Client: The target is a DUF5655 domain-containing protein from the Bacteroidota/Chlorobiota group.

Its sequence: MNTFALEIWDDEGRKCSFYSVRRIHASENETDLFFNKYDQLPEYKRAAQQLLSFILDSIGDEHGAIDALFNRFENEVTGLPNKGRVQIGALVFLYPNFPLRLYALRIKNREDLVVLFNGGVKSAQTNQASSGLNIKWREACRFAQRIEEALRTREIIVDAKNRKLKSSDNSSEIIL

My starting minibinder: DVEERIRRLAAEAVEEFLEKGYSKDQIKERSKKFMEERGETNLTFIFKVRRQVKRFMERIDELRR

The two are predicted to dock like this:
């Protein structure tokens, strides 16, 4: 795995902050690449909008990164949006035949810190789309494994009071 | 500064929405339309402005009670 930056994607949520990963040679993080791509494809633009609301509104502001919304386990990562029917009070989260997946890692034992990766089209009808998603899933797992290793070895630490990830040497940038 | 730009656009939108008297139910769609009229096409940026509009409107409602 080549080195990557772990950088803030959105830290303005009432309940949850989001990081993403940026490959050293890339100008954009993986999550911006994902949304920029599907925003440009008319058949997926509505799904991308729904996924943004799910992330920014439902996870970021309303509920945090709770188990119920992170229920699509894919080894080290979770696929978003949630699978099946999830009810929280009067709200129902149901995404039948949802055409996109975005992979994410919740920071262990927290509902307020998430790392977003990339994703793609989840389609039973096209082998090419399924193969592309599988590549993104494997990449997300490798990023997640490296981040979890960095947490275990205290190369990066959780600043719980500020809802932040920090390099143990207090560098302004986290390179892994 | 992207965060400053988000707040500035959201403040402009809120000023317009208060002048026109839109309800809370209309804010999401009106915010999206506001951004489209100004040629903004980046989906993530649009949704962050929408979130800031909602927050400003909520604060204004609290202060007007």
């Amino acid at each position: 795995m080549n080195t990557f930056a772990l950088e803030i994607w959105d830290d303005e949520g009432r309940k949850c902050s989001f990081y993403s990963v940026r490959r050293i040679h890339a100008s954009e993080n993986e999550t911006d690449l994902f949304f920029n791509k599907y925003d440009q494809l008319p058949e997926y633009k509505r799904a991308a909008q729904q996924l943004l609301s799910f992330i920014l509104d439902s996870i970021g502001d309303e509920h945090g990164a709770i188990d119920a919304l992170f229920n699509r386990f894919e080894n080290e990562v979770t696929g978003l949006p949630n699978k099946g029917r999830v009810q929280i009070g009067a709200l129902v989260f149901l995404y039948p035949n949802f055409p996109l997946r975005l992979y994410a890692l919740r920071i262990k034992n927290r509902e307020d810190l998430v790392v977003l990766f990339n994703g793609g089209v989840k389609s039973a009808q096209t082998n090419q789309a399924s193969s592309g998603l599988n590549i993104k899933w494997r990449e997300a797992c490798r990023f997640a494994q490296r981040i979890e290793e960095a947490l275990r070895t205290r190369e990066i630490i959780v600043d719980a009071k500020n809802r932040k990830l920090k390099s143990s040497d207090n560098s302004s940038e986290i390179i892994l | 500064d992207v965060e400053e730009r988000i707040r500035r656009l959201a403040a402009e939108a809120v000023e317009e929405f208060l002048e026109k008297g839109y309800s809370k139910d209309q804010i999401k769609e009106r915010s999206k339309k506001f951004m489209e009229e100004r040629g903004e096409t980046n989906l993530t940026f649009i949704f962050k402005v929408r979130r800031q509009v909602k927050r400003f409107m909520e604060r204004i409602d609290e202060l007007r009670r």

What is the site like?

Consultant: The target presents a helical patch around Phe35, Leu52 and Leu56, plus Trp9 and acidic residues including Asp10, Glu12, Asp57 and Asp61. The binder engages it mainly through its third helix. All structures and outcomes here come from computation, not measurement.

Client: What about glutamate in place of the binder's Leu43, asparagine in place of Phe47 and lysine in place of Arg55?

Consultant: Predicted binding is far worse, with no reliable placement. All three sit on the third helix. Leu43 and Phe47 originally cover target Leu52, so lost hydrophobic packing is a plausible cause.

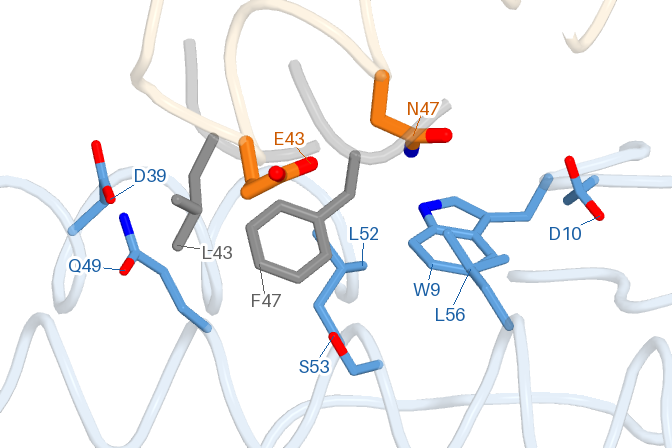
Glutamate in place of Leu43 and asparagine in place of Phe47 near target Leu52, with old side chains gray, new ones orange and target residues blue. The close-ups each come from a single predicted structure, whose polar contacts are dashed; a bond that most other predictions lack is treated as absent in the text.

Client: Serine in place of Lys28, arginine in place of Lys54 and proline in place of Glu58?

Consultant: The prediction hardly changes, so the parent, our running best, stays. Position 28, on the second helix, makes no lasting contact. Position 54 switches its salt bridge from target Glu62 to Asp57, while 58 loses target Arg14.

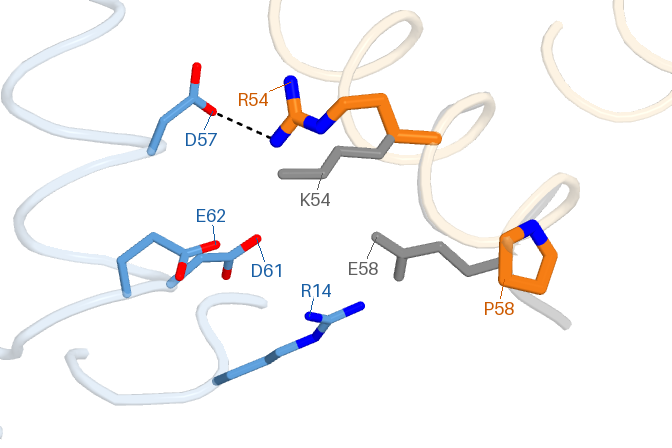
Arginine in place of Lys54 and proline in place of Glu58, near target Arg14, Asp57 and Glu62.

Client: Lysine in place of both Glu3 and Arg51?

Consultant: This round is level by the score and isn't kept. On the first helix, Lys3 pairs with target Asp11, while position 51 trades target Asp10 for Asp57 and Asp61. Their effects may cancel.

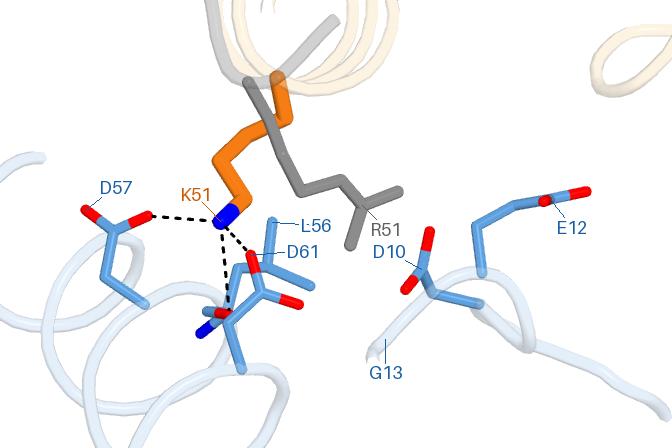
Lysine in place of Arg51, near target Asp10, Asp57 and Asp61.

Client: Arginine in place of Val2?

Consultant: Expected binding is about the same, and the parent stands. Neither side chain steadily reaches the target from this first-helix position.

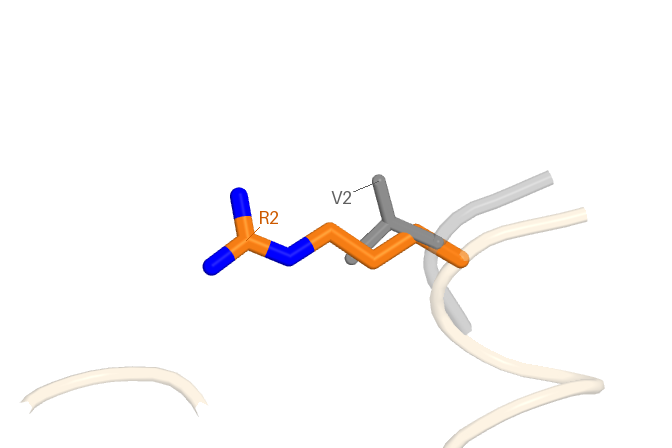
Arginine in place of Val2, with no target residue close enough to draw.

Client: Isoleucine in place of Leu43 and glutamate in place of Phe47?

Consultant: The modelled interface improves, making this the parent. Ile43 keeps leucine's contacts and adds target Phe35. Glu47 hydrogen-bonds to target Ser53 but lies near the like-charged Asp57, which binder Arg50 now pairs with. Either mutation could be responsible.

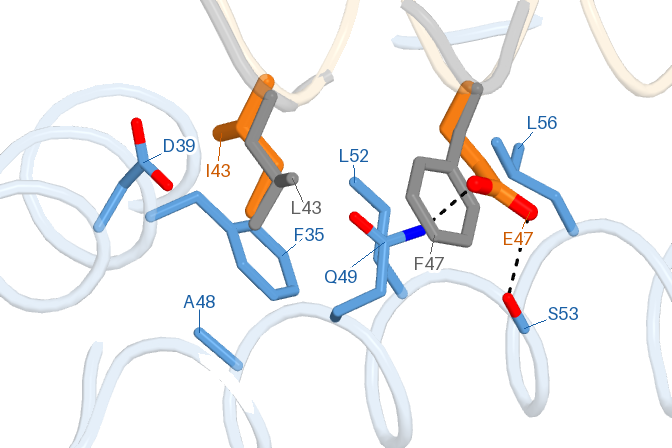
Isoleucine in place of Leu43 and glutamate in place of Phe47, near target Phe35, Leu52 and Ser53.

Client: Leucine in place of Glu47, alanine in place of Lys48 and aspartate in place of Glu58?

Consultant: That is predicted to bind worse. The binder sits differently, and Leu47 touches only target Leu52. The shorter residues at 48 and 58 lose salt bridges to target Asp10 and Arg14, which may contribute.

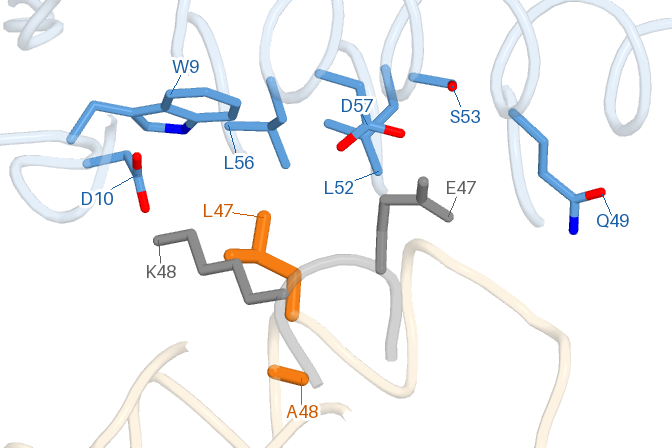
Leucine in place of Glu47 and alanine in place of Lys48, near target Asp10 and Leu52.

Client: Asparagine in place of Ile43 and tyrosine in place of Glu47?

Consultant: The pair is computed to be unfavorable. Tyr47 lies against the target's leucine patch, but Asn43 retains only target Asp39. A small polar amide probably substitutes poorly for isoleucine against target Phe35 and Leu52.

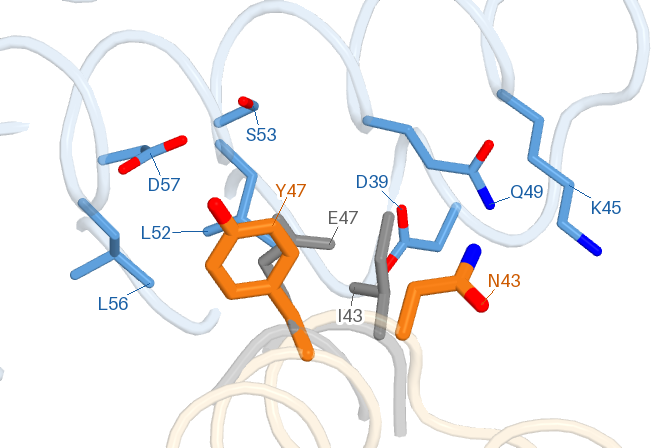
Asparagine in place of Ile43 and tyrosine in place of Glu47, near target Asp39, Leu52 and Leu56.

Client: Lysine in place of Glu3, alone?

Consultant: It is predicted to bind better and is carried forward. An acid beside target Asp11 and Glu12 becomes a base paired with Asp11, presumably turning repulsion into attraction.

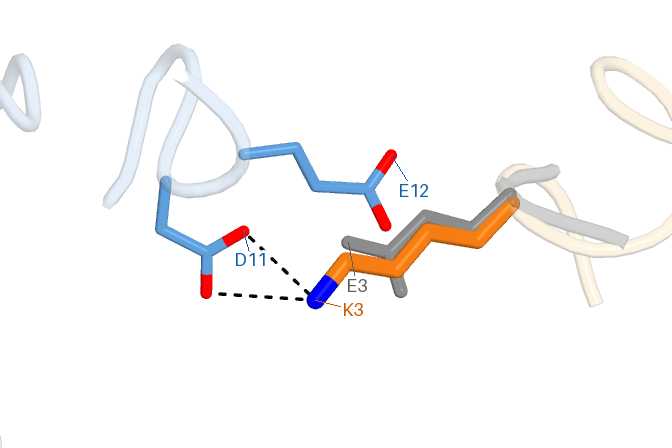
Lysine in place of Glu3, near target Asp11 and Glu12.

Client: Arginine in place of Lys28 and lysine in place of Glu47?

Consultant: The modelled interface deteriorates. Arg28 finds no steady partner. Lys47 pairs with target Asp57, but binder Arg50 loses that bridge and Lys54 loses target Glu62, suggesting competition among the positive charges.

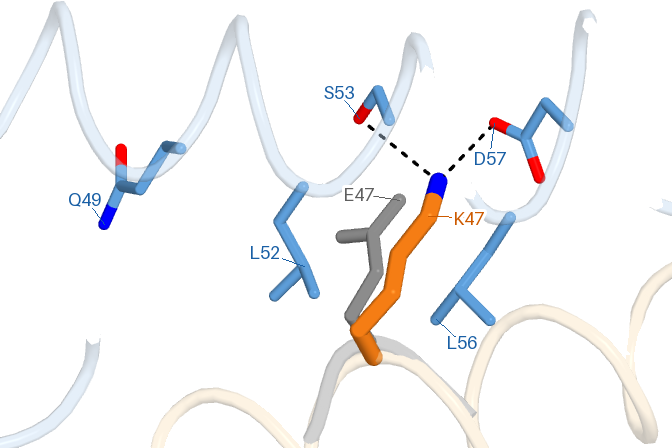
Lysine in place of Glu47, near target Ser53 and Asp57.

Client: Arginine in place of Lys3 and lysine in place of Arg51?

Consultant: This round is far inferior by the score. The parent's residues pair with target Asp11 and Asp10, whereas the variant has no dependable bound arrangement. Both charges are conserved, and the contacts don't explain the drop.

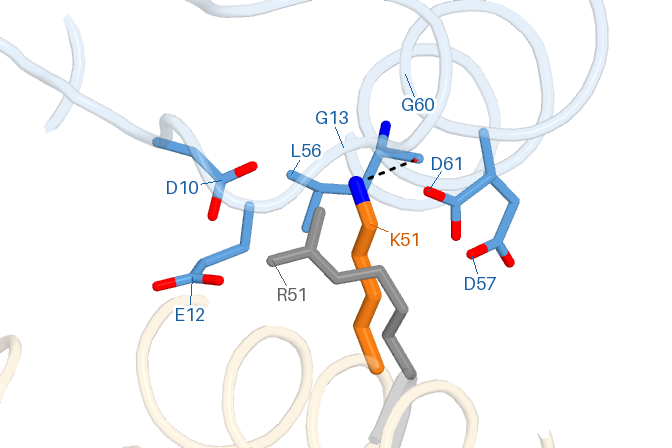
Lysine in place of Arg51, near target Asp10 and Glu12.

Client: Glutamine in place of Asn42, arginine in place of Lys48 and leucine in place of Arg55?

Consultant: Predicted binding worsens. Arg48 keeps lysine's main partners, but loop position 42 loses its hydrogen bond to target Asn36, and Leu55 cannot form a salt bridge with target Asp61. Those losses may outweigh contacts gained elsewhere.

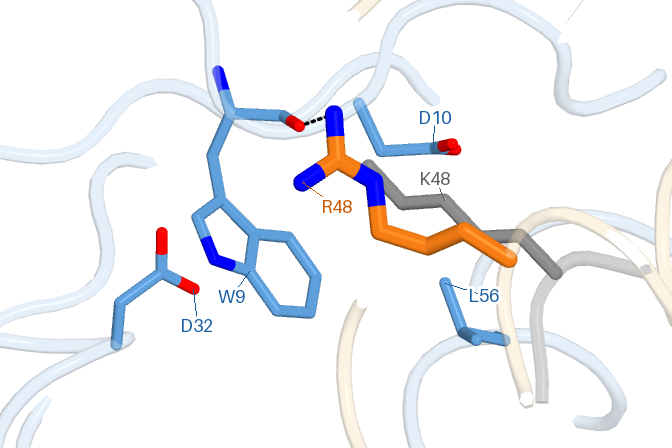
Arginine in place of Lys48, near target Trp9 and Asp10.

Client: Asparagine in place of Lys3 and phenylalanine in place of Arg51?

Consultant: Together they are computed to be unfavorable. Phe51 reaches target Leu56, but the replaced residues' bridges to target Asp11 and Asp10 disappear, and binder Ile43 slips off target Phe35 and Leu52.

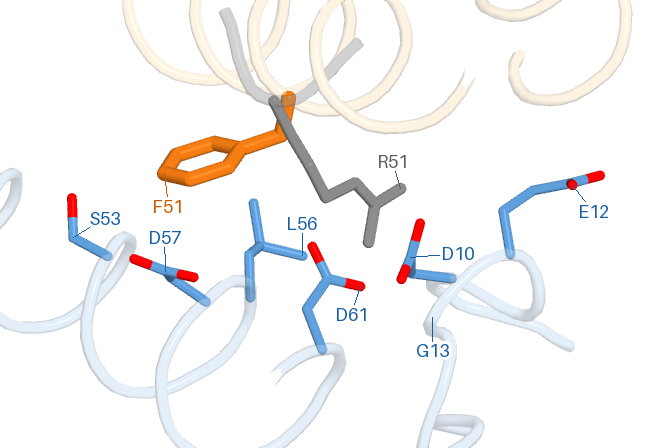
Phenylalanine in place of Arg51, near target Asp10 and Leu56.

Client: Phenylalanine in place of both Glu47 and Arg51?

Consultant: This is superior by the score and becomes the parent. Phe47 covers target Gln49 and Leu52, removing an acid near Asp57, while position 51 exchanges its target Asp10 bridge for packing around Leu56. Given the previous round, Phe51's value may depend on its companions.

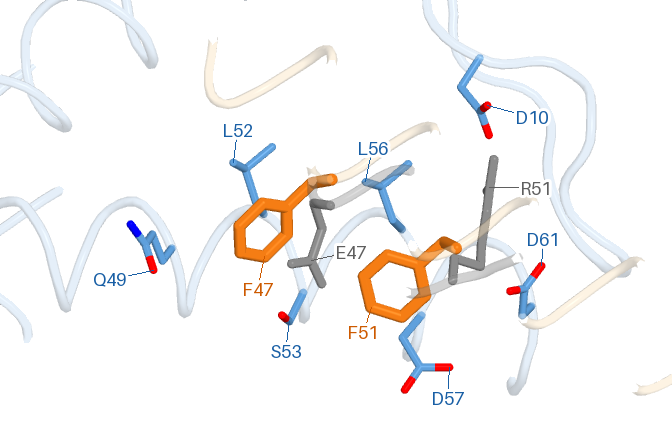
Phenylalanine in place of Glu47 and Arg51, near target Leu52 and Leu56.

Client: Glycine in place of Lys3, isoleucine in place of Phe47 and arginine in place of Lys54?

Consultant: The modelled interface deteriorates sharply. Ile47 keeps the same partners and Arg54 still pairs with acids. However, Gly3 loses target Asp11 and Glu12, and binder Ile43 loses target Phe35 and Leu52, possibly weakening both regions together.

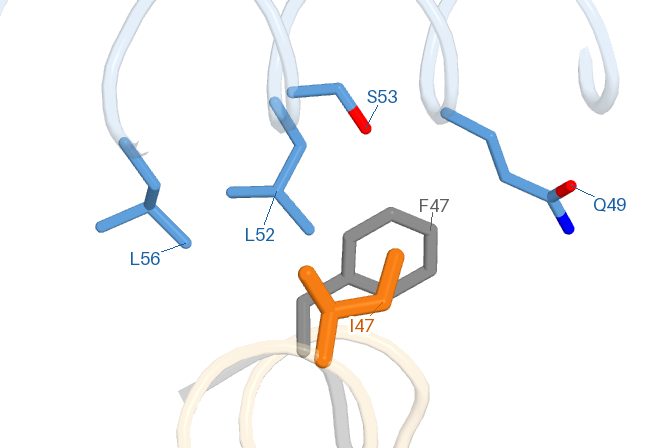
Isoleucine in place of Phe47, near target Gln49 and Leu52.

Client: Arginine in place of Val2, valine in place of Thr44 and leucine in place of Lys48?

Consultant: These mutations are computed to be favorable, and all are kept. Arg2 now bonds to target Asp32 and the Trp9 backbone, the partners Thr44 and Lys48 hydrogen-bond to in the parent. Val44 rests against target Trp9 and Phe35, and Leu48 against Asp10 and Leu56. Arginine, neutral in its earlier round, may help once those polar partners are free.

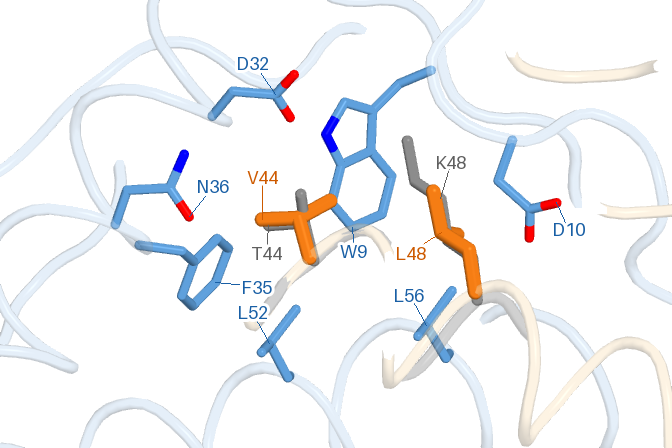
Valine in place of Thr44 and leucine in place of Lys48, near target Trp9, Phe35 and Leu56.

Client: Proline in place of Phe47?

Consultant: It is predicted to bind far worse. Proline only grazes target Leu52 and Leu56, which the ring covers, and probably also distorts the third helix because it lacks a backbone hydrogen-bond donor.

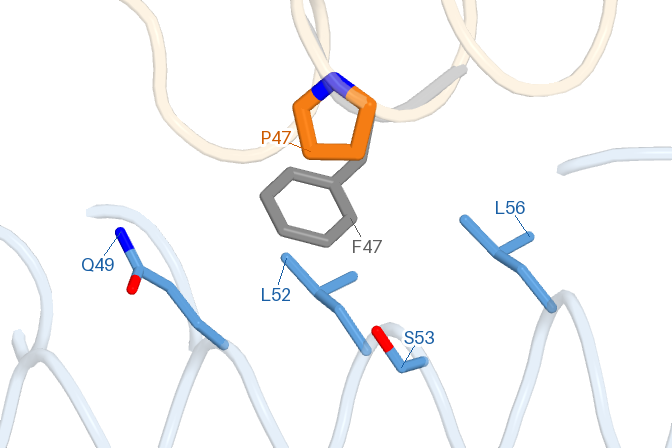
Proline in place of Phe47, near target Leu52 and Leu56.

Client: Which design comes out best?

Consultant: The one carrying Arg2, Lys3, Ile43, Val44, Leu48 and Phe51, with Phe47 restored. It is predicted to bind far better than the start, with a confidently modelled interface.

Its sequence: DRKERIRRLAAEAVEEFLEKGYSKDQIKERSKKFMEERGETNIVFIFLVRFQVKRFMERIDELRR

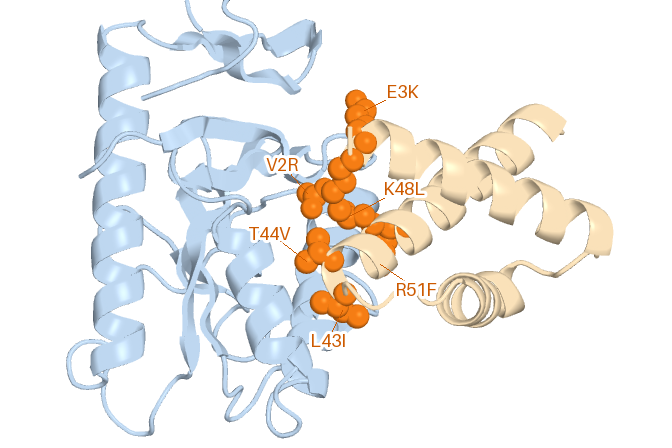
The final complex, with the target pale blue, the binder pale orange and side chains that differ from the start as orange spheres.

Client: So what does this target want?

Consultant: The predictions favor a hydrophobic helix face bordered by positive charge. Aliphatic side chains at binder positions 43, 44 and 48, with phenylalanines at 47 and 51, cover target Trp9, Phe35, Leu52 and Leu56. Basic residues at 2, 3, 7, 54 and 55 meet the surrounding acids. Only Lys3's benefit is shown in isolation; the other gains come in combinations.

They disfavor proline at 47 and, on evidence from combined mutations, polar residues at 43 or loss of positive charge at 3 or 55. Even swapping lysine and arginine cannot be assumed harmless.